The target is a metal-sulfur cluster biosynthetic enzyme from Actinomycetes.

Target sequence: MITIDEVRAALRGVADPCAIATGAPVDIVDMGLIQAIDVTAGAVTVTLRLTSPFCMQIGLMSEQIGKALRRLPDVADVRVEVDHLAEWMPEMMDPQAQERLRRIRPLGLVAR

Starting minibinder sequence: GLEIEEEEFLEEYEFLVLHRGQIVRVRARVYRVRFRSGRIYYAIEFRLNYNGRDIVETEWVYRRPTDDEIIFYFWIIRILQ

In silico complex, binder last:
Amino acid sequence: MITIDEVRAALRGVADPCAIATGAPVDIVDMGLIQAIDVTAGAVTVTLRLTSPFCMQIGLMSEQIGKALRRLPDVADVRVEVDHLAEWMPEMMDPQAQERLRRIRPLGLVAR
Amino acid sequence: GLEIEEEEFLEEYEFLVLHRGQIVRVRARVYRVRFRSGRIYYAIEFRLNYNGRDIVETEWVYRRPTDDEIIFYFWIIRILQ
């Protein structure tokens, strides 16, 4: 019987494209994109919150999540949903992931 | 889609990043945008030139970004790969 912890571990195989270019890849779990996980028998539902109100990459993420979870034993059905009312904030990231991104600092910042 | 009712320029940032051994100058402009539905979101328009290409990307966010958050959003949208 698949557990929520096993589902979350599999989701760490789904990288957030935003962090790859900086040499500090961050998966969707560490990015704080997972609002909820429900496991009922062999049906897994993953509810996402997005970093932007107008995210255009939902289809790609849904496909990658489905691929990662359907590799698991005892998973018969995968459903990916988005909670459009959930507002993502940078503080929702895993603290160590936040620290890794902060280490990739600009050479200078000038406000105008 | 959502229709924009009002767009207000708030501020502009300029910063330098090191990417694959090159110093890249980035300009970020922040706008407050009110939609006809009454919703307010913020747009961060990033502009840079990398390897002779002008790249413009806009990130929409829920709340007005702070200075530190501008840099954070720049990295998470993968404008430089």
């Amino acid at each position: 019987m698949i557990t929520i912890d096993e589902v979350r571990a599999a989701l760490r195989g789904v990288a957030d494209p935003c962090a790859i270019a900086t040499g500090a890849p961050v998966d969707i779990v560490d990015m704080g994109l997972i609002q909820a996980i429900d496991v009922t028998a062999g049906a897994v539902t993953v509810t996402l919150r997005l970093t932007s109100p107008f995210c255009m990459q939902i289809g790609l993420m849904s496909e990658q999540i489905g691929k990662a979870l359907r590799r698991l034993p005892d998973v018969a059905d995968v459903r990916v949903e988005v909670d459009h009312l959930a507002e993502w904030m940078p503080e929702m990231m895993d603290p160590q992931a936040q620290e890794r991104l902060r280490r990739i600092r600009p050479l200078g910042l000038v406000a105008r | 889609g959502l229709e924009i009712e009002e767009e207000e320029f708030l501020e502009e940032y300029e910063f330098l990043v090191l990417h694959r051994g090159q110093i890249v100058r980035v300009r970020a402009r922040v706008y407050r945008v009110r939609f006809r539905s009454g919703r307010i979101y913020y747009a961060i328009e990033f502009r840079l030139n990398y390897n002779g290409r002008d790249i413009v990307e806009t990130e929409w966010v829920y709340r007005r970004p702070t200075d530190d958050e501008i840099i954070f959003y720049f990295w998470i949208i993968r404008i430089l790969q």

All structures and changes in binding described here are computed predictions, not measurements.

## Variant 1

With the starting design as the template, what does L16→V + I76→F + L80→M do?

Result: It ranks about the same, so the template stays. On the binder's first strand, V16 touches target V110, whereas L16 packs against and forms a backbone hydrogen bond with target L107. In the helix, the larger F76 keeps target M31 and W88 and adds T51. Position 80 has no lasting contact either way. The gains and losses may cancel.

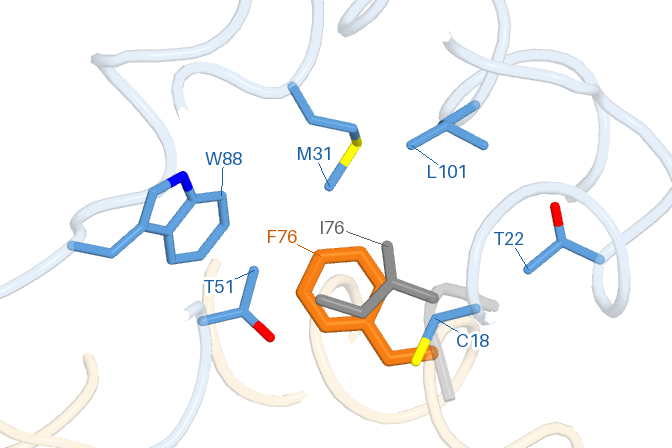
I76→F, with the old side chain gray, the new one orange and target residues, including M31, T51 and W88, blue. These views use one predicted model apiece and draw its polar contacts as dashes; the discussion ignores those that don't recur across predictions.

## Variant 2

How does Y41→M + F72→L + I76→H fare?

Result: It ranks far worse and is dropped. In the template, Y41 rests on target P53 and F54, F72 on target P90 and L101, and I76 on target M31 and W88. The variant cannot be placed reliably. Poorer packing against these largely nonpolar patches is plausible, but no single mutation can be blamed.

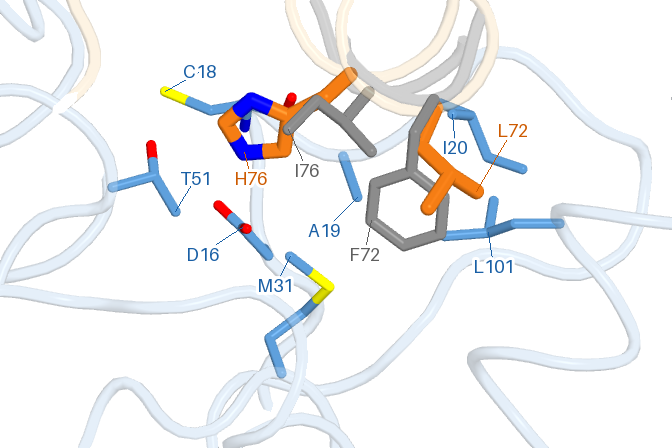
I76→H and F72→L, with target C18, M31, T51 and L101.

## Variant 3

What follows from Y62→R, in the loop before the binder's helix?

Result: Weaker binding is predicted, and Y62 stays. The tyrosine hydrogen-bonds to the backbone of target L50 and nestles among S52, P53, E87 and W88. Arginine yields no trustworthy model, but a flexible, charged chain probably fills this site less well than a ring.

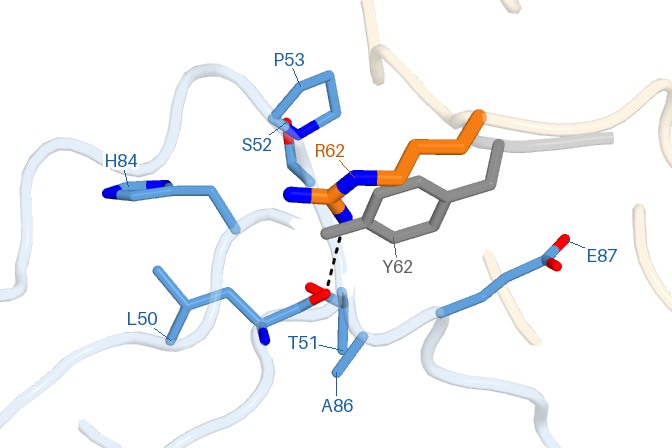
Y62→R, with target L50, S52, P53 and E87.

## Variant 4

What is the effect of the strand mutations H19→F + W60→M?

Result: They are predicted to be harmless, but are not adopted. Neither residue at position 19 engages the target consistently. Like tryptophan, M60 covers target P53 and F54 and hydrogen-bonds through its backbone to target S52, suggesting that a smaller nonpolar side chain suffices.

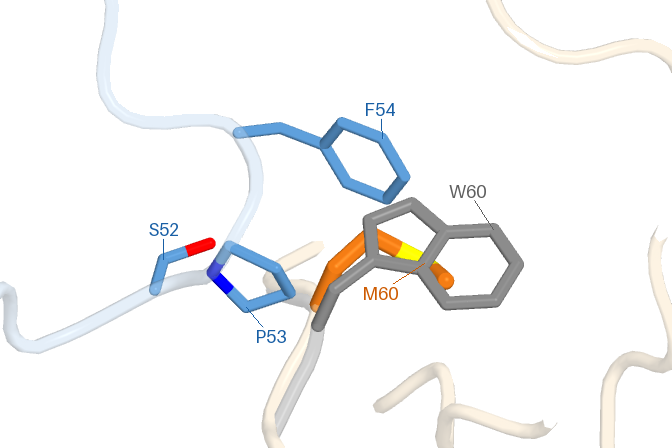
W60→M, with target S52, P53 and F54.

## Variant 5

Where does Y41→W + E59→N, on the third and fourth strands, rank?

Result: Far worse than the template, which stands. Before mutation, Y41 lies against target P53 and F54, while E59 only grazes target T51 and S52. Afterward, no dependable binding arrangement emerges. Tryptophan may be too bulky, though its effect cannot be separated from the asparagine's.

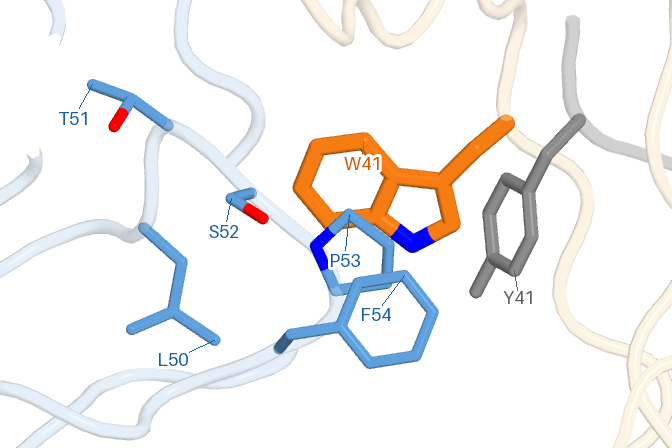
Y41→W, with target T51, S52, P53 and F54.

## Variant 6

What does Y41→L do alone?

Result: Predicted binding hardly changes, and the template keeps Y41. Leucine meets target P53 and F54 as tyrosine does, so this patch appears to need neither the ring nor its hydroxyl.

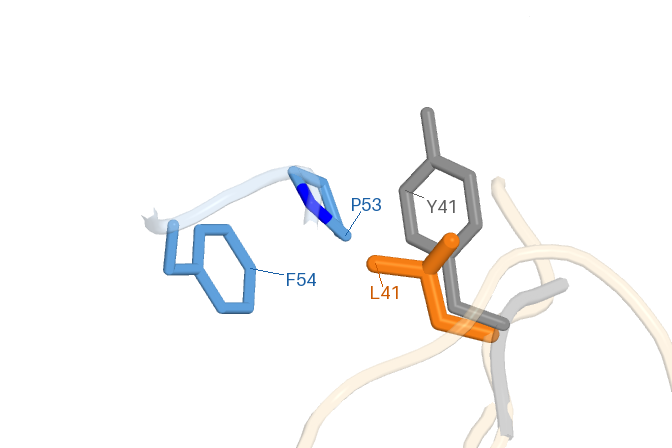
Y41→L, with target P53 and F54.

## Variant 7

How does the complex respond to E59→K + I76→L?

Result: The pair is predicted to stabilize it, and this variant becomes the template. K59 turns a glancing contact with target T51 into a hydrogen bond. L76 retains target M31 and W88 and also reaches L101. Elsewhere, binder Y62 gains a hydrogen bond to the backbone of target S52, while binder E69 leaves target P90. Lysine's longer reach, leucine's different branching or both could be responsible.

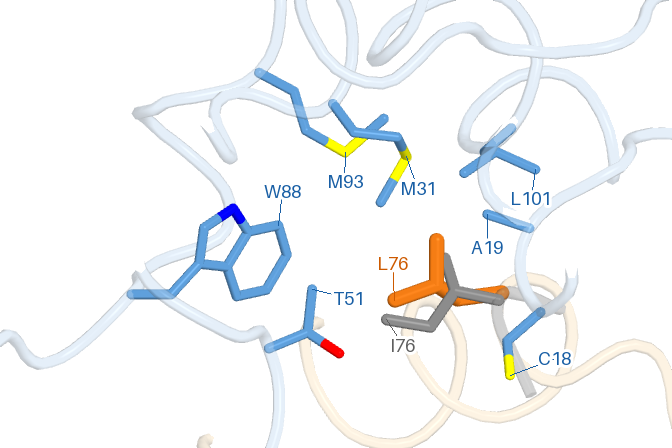
I76→L, with target M31, W88 and L101.

## Variant 8

What happens with L16→E + L76→F + I77→P?

Result: This is expected to be a weaker binder and is set aside. E16 loses leucine's packing with target L107 and its backbone hydrogen bonds to target L107 and G108. F76 keeps target M31 but trades W88 and L101 for C18, A19, T22 and T51, and binder K59 loses its bond to target T51. P77, like isoleucine, only skims the target, though proline could distort the helix. Any of these changes may contribute.

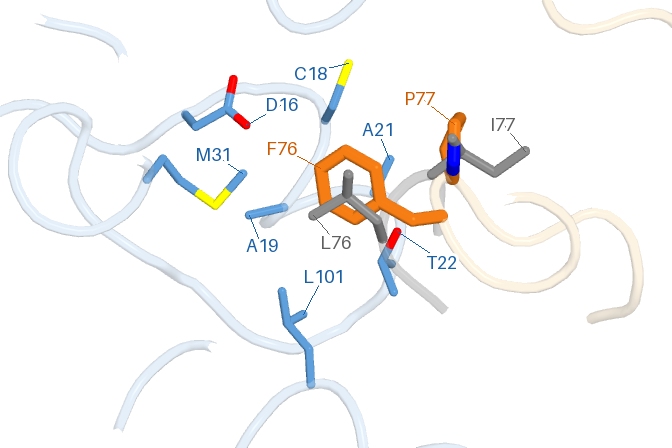
L76→F and I77→P, with target C18, A19, T22 and M31.

## Variant 9

How does Y62→L compare with the template?

Result: It ranks far worse, so tyrosine remains. Leucine still touches target P53 and E87, but loses the packing with target S52 and W88 and the hydrogen bonds to the target backbone at L50 and S52. The salt bridge from binder R63 to target E87 also disappears. Nonpolar character alone seems insufficient here.

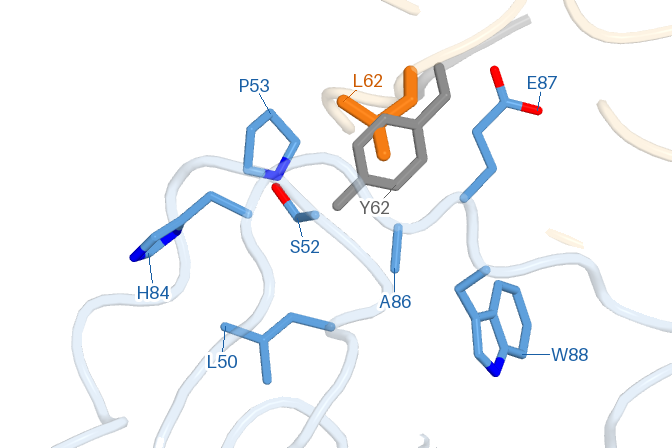
Y62→L, with target L50, S52, P53, E87 and W88.

## Variant 10

What comes of R25→L, on the second strand?

Result: The ranking is essentially unchanged, as is the template. Arginine has no persistent partner on the target, whereas leucine reaches target V110. That nonpolar contact may be too peripheral to matter.

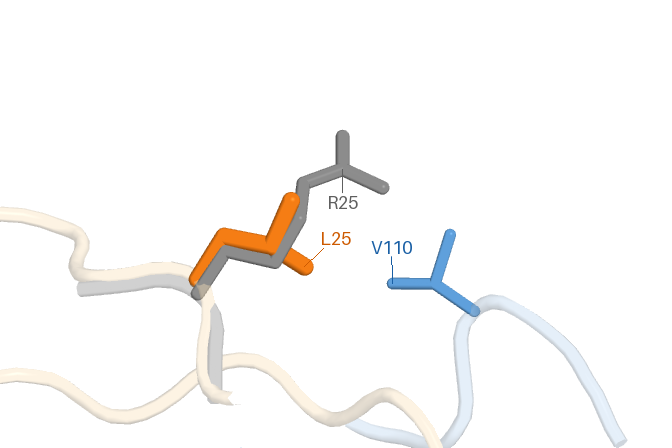
R25→L, with target V110.

## Variant 11

What does Y62→D do to the complex?

Result: It is predicted to destabilize it greatly and is rejected. Of tyrosine's contacts, aspartate keeps only target E87. Binder R63 loses its salt bridge to that residue, although binder K59 gains a hydrogen bond to the backbone of target T51. Aspartate is probably too short for the site, and its charge may repel target E87.

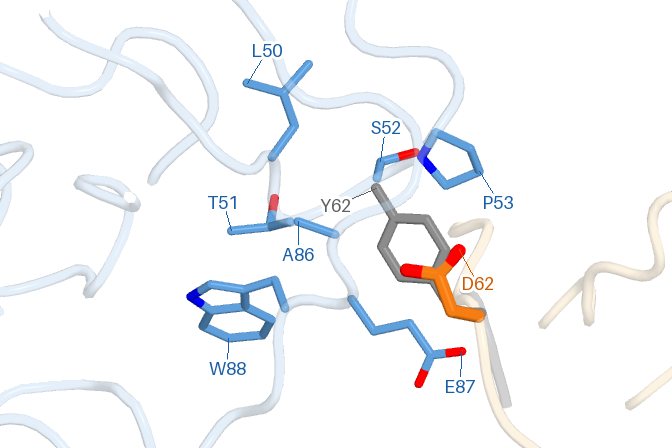
Y62→D, with target L50, P53, E87 and W88.

## Variant 12

How does F35→N + Y41→H + I77→M perform?

Result: The combination is predicted to be harmless, and the template is retained. N35 gives up phenylalanine's contact with target F54, and M77 loses a faint one with target C18. H41 still lies against target P53 and F54, which may keep that patch adequately covered.

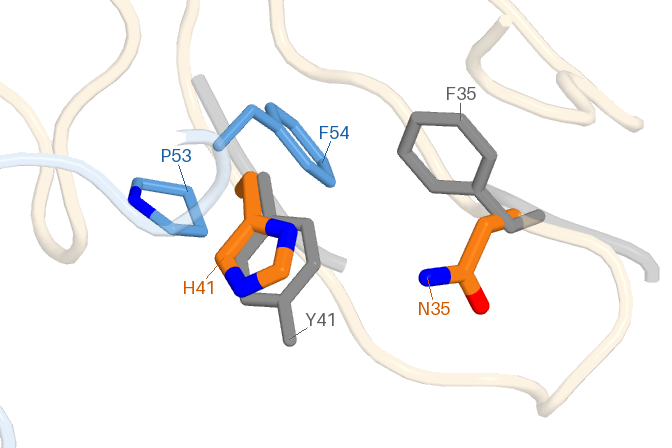
Y41→H and F35→N, with target P53 and F54.

## Variant 13

What is expected of K59→R + R78→G?

Result: Predicted binding is about as tight as before, and neither mutation is taken up. R59 preserves the hydrogen bond to target T51, adds one to the backbone of target C18 and touches target S52. In the terminal loop, G78 surrenders arginine's packing against target A19, I20 and A21, merely brushing I20. The effects may offset each other, or both may be small.

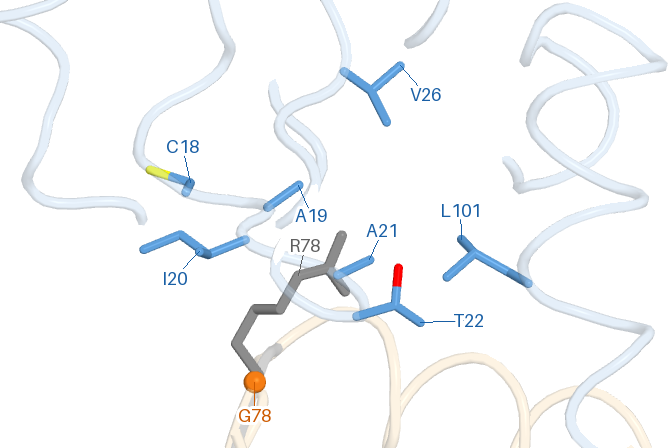
R78→G, with target A19, I20 and A21.

## Variant 14

What is the consequence of Y73→K, in the helix?

Result: The variant is predicted to bind far more weakly and is discarded. Tyrosine sits against target W88 and P90, whereas lysine hydrogen-bonds to the backbone of target T51. The binder shifts: its K59 loses target T51, its Y62 loses target W88 and its I23 loses target L107. New contacts, including a salt bridge from binder E14 to target R112, apparently cannot replace the ring's role in seating the helix.

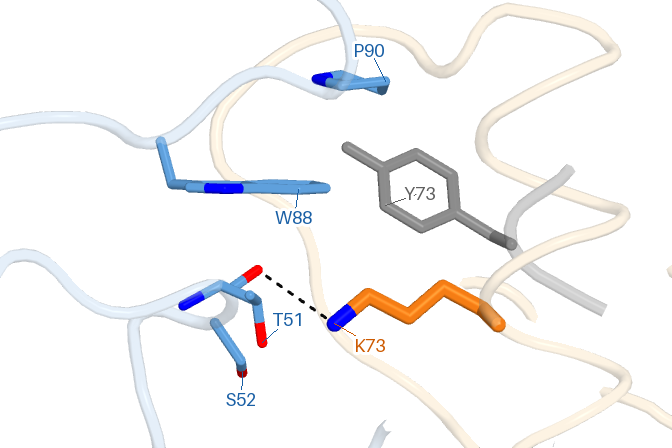
Y73→K, with target T51, S52, W88 and P90.

## Variant 15

What about F72→R, one position earlier?

Result: It is predicted to be harmful, and F72 stays. Phenylalanine fits among target P90, M93, Q98, L101 and R102. Arginine keeps target P90 and forms a salt bridge with E91, but brings its positive charge near target R102. Lost packing and repulsion probably outweigh both that bridge and another between binder E14 and target R112.

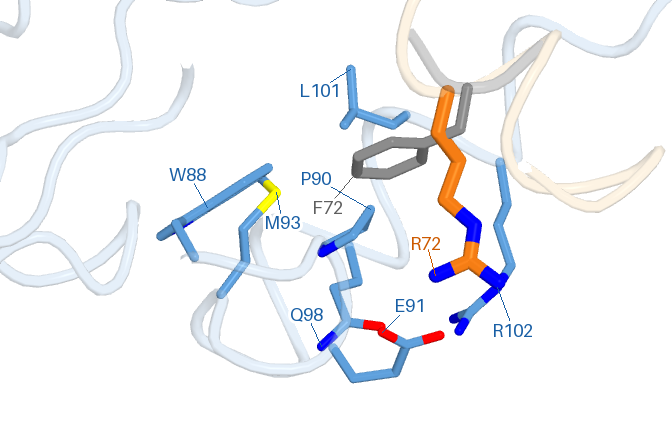
F72→R, with target P90, E91, M93, L101 and R102.

## Variant 16

How does D67→Y, near the start of the helix, affect binding?

Result: The variant is predicted to bind more tightly and becomes the template. Aspartate makes no sustained contact, while tyrosine leans on target L109, and binder V17 picks up target P106. The ring likely extends nonpolar packing along this target loop.

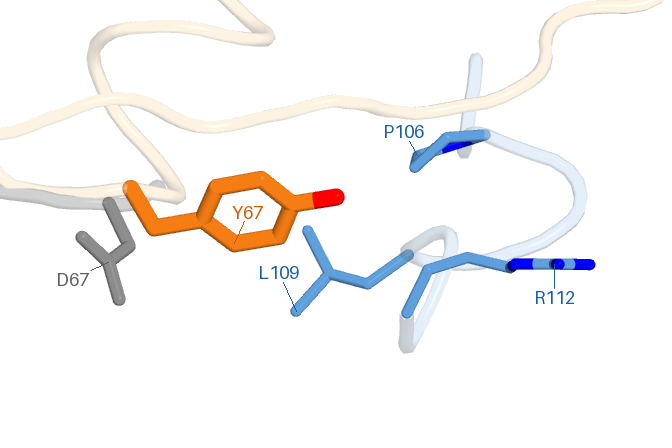
D67→Y, with target P106, L109 and R112.

## Variant 17

Where does Y13→E + Y41→L + R78→G rank?

Result: It ranks better, and all three mutations are kept. On the first strand, E13 exchanges tyrosine's contact with target L109 for a salt bridge to target R112. L41 still covers target P53 and F54, and G78 leaves target I20 to graze R105. The binder also repositions. Its L16 switches backbone partner from target L107 to V110, replacing binder E14 there, its V17 gains target L107 and L109, and its F15 loses target P106. The new charge pair and strand alignment are plausible causes, but no mutation can be credited alone.

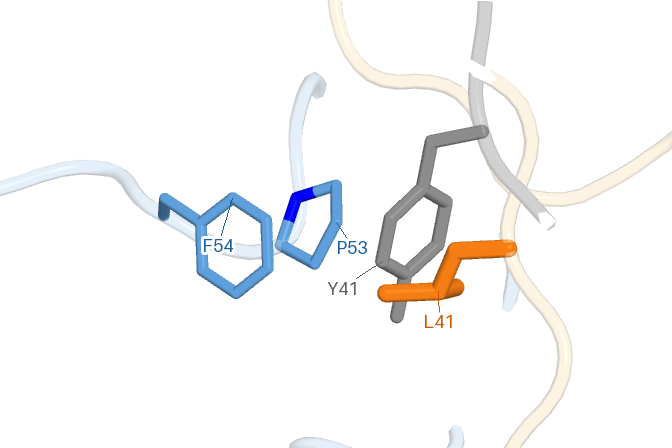
Y41→L, with target P53 and F54.

The best design overall is variant 17, which carries Y13→E + Y41→L + E59→K + D67→Y + I76→L + R78→G. It ranks far better than the start, and its interface is modelled with confidence.

Final sequence: GLEIEEEEFLEEEEFLVLHRGQIVRVRARVYRVRFRSGRILYAIEFRLNYNGRDIVETKWVYRRPTYDEIIFYFWLIGILQ

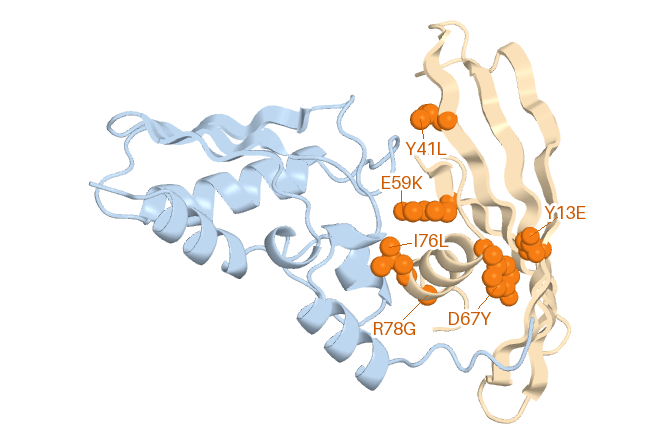
The final complex, with the target pale blue, the binder pale orange and side chains that differ from the start as orange spheres.

## What this target wants

The predictions favor an aromatic core on the binder: Y62 bonding to the backbone of target L50 and packing among P53, E87 and W88, with F72 and Y73 against target W88 and P90. Tyrosine is also preferred to aspartate at binder position 67, where it first meets target L109 and, in the final model, R112.

Target P53 and F54 are more permissive, accepting tyrosine or leucine at binder position 41 and, in combined variants, histidine there or methionine at 60. The favored combinations put a long hydrogen-bond donor at 59 beside target T51, leucine at 76, and an acid at 13 facing target R112. They also keep the binder's first strand paired with the target backbone, finally through binder L16 and L18.

The predictions argue against arginine, leucine or aspartate at binder position 62, and against replacing the rings at 72 or 73 with positive side chains, even when new polar contacts form. Tryptophan at 41, histidine at 76, glutamate at 16 and proline at 77 are suspect too, though each appears only alongside other mutations.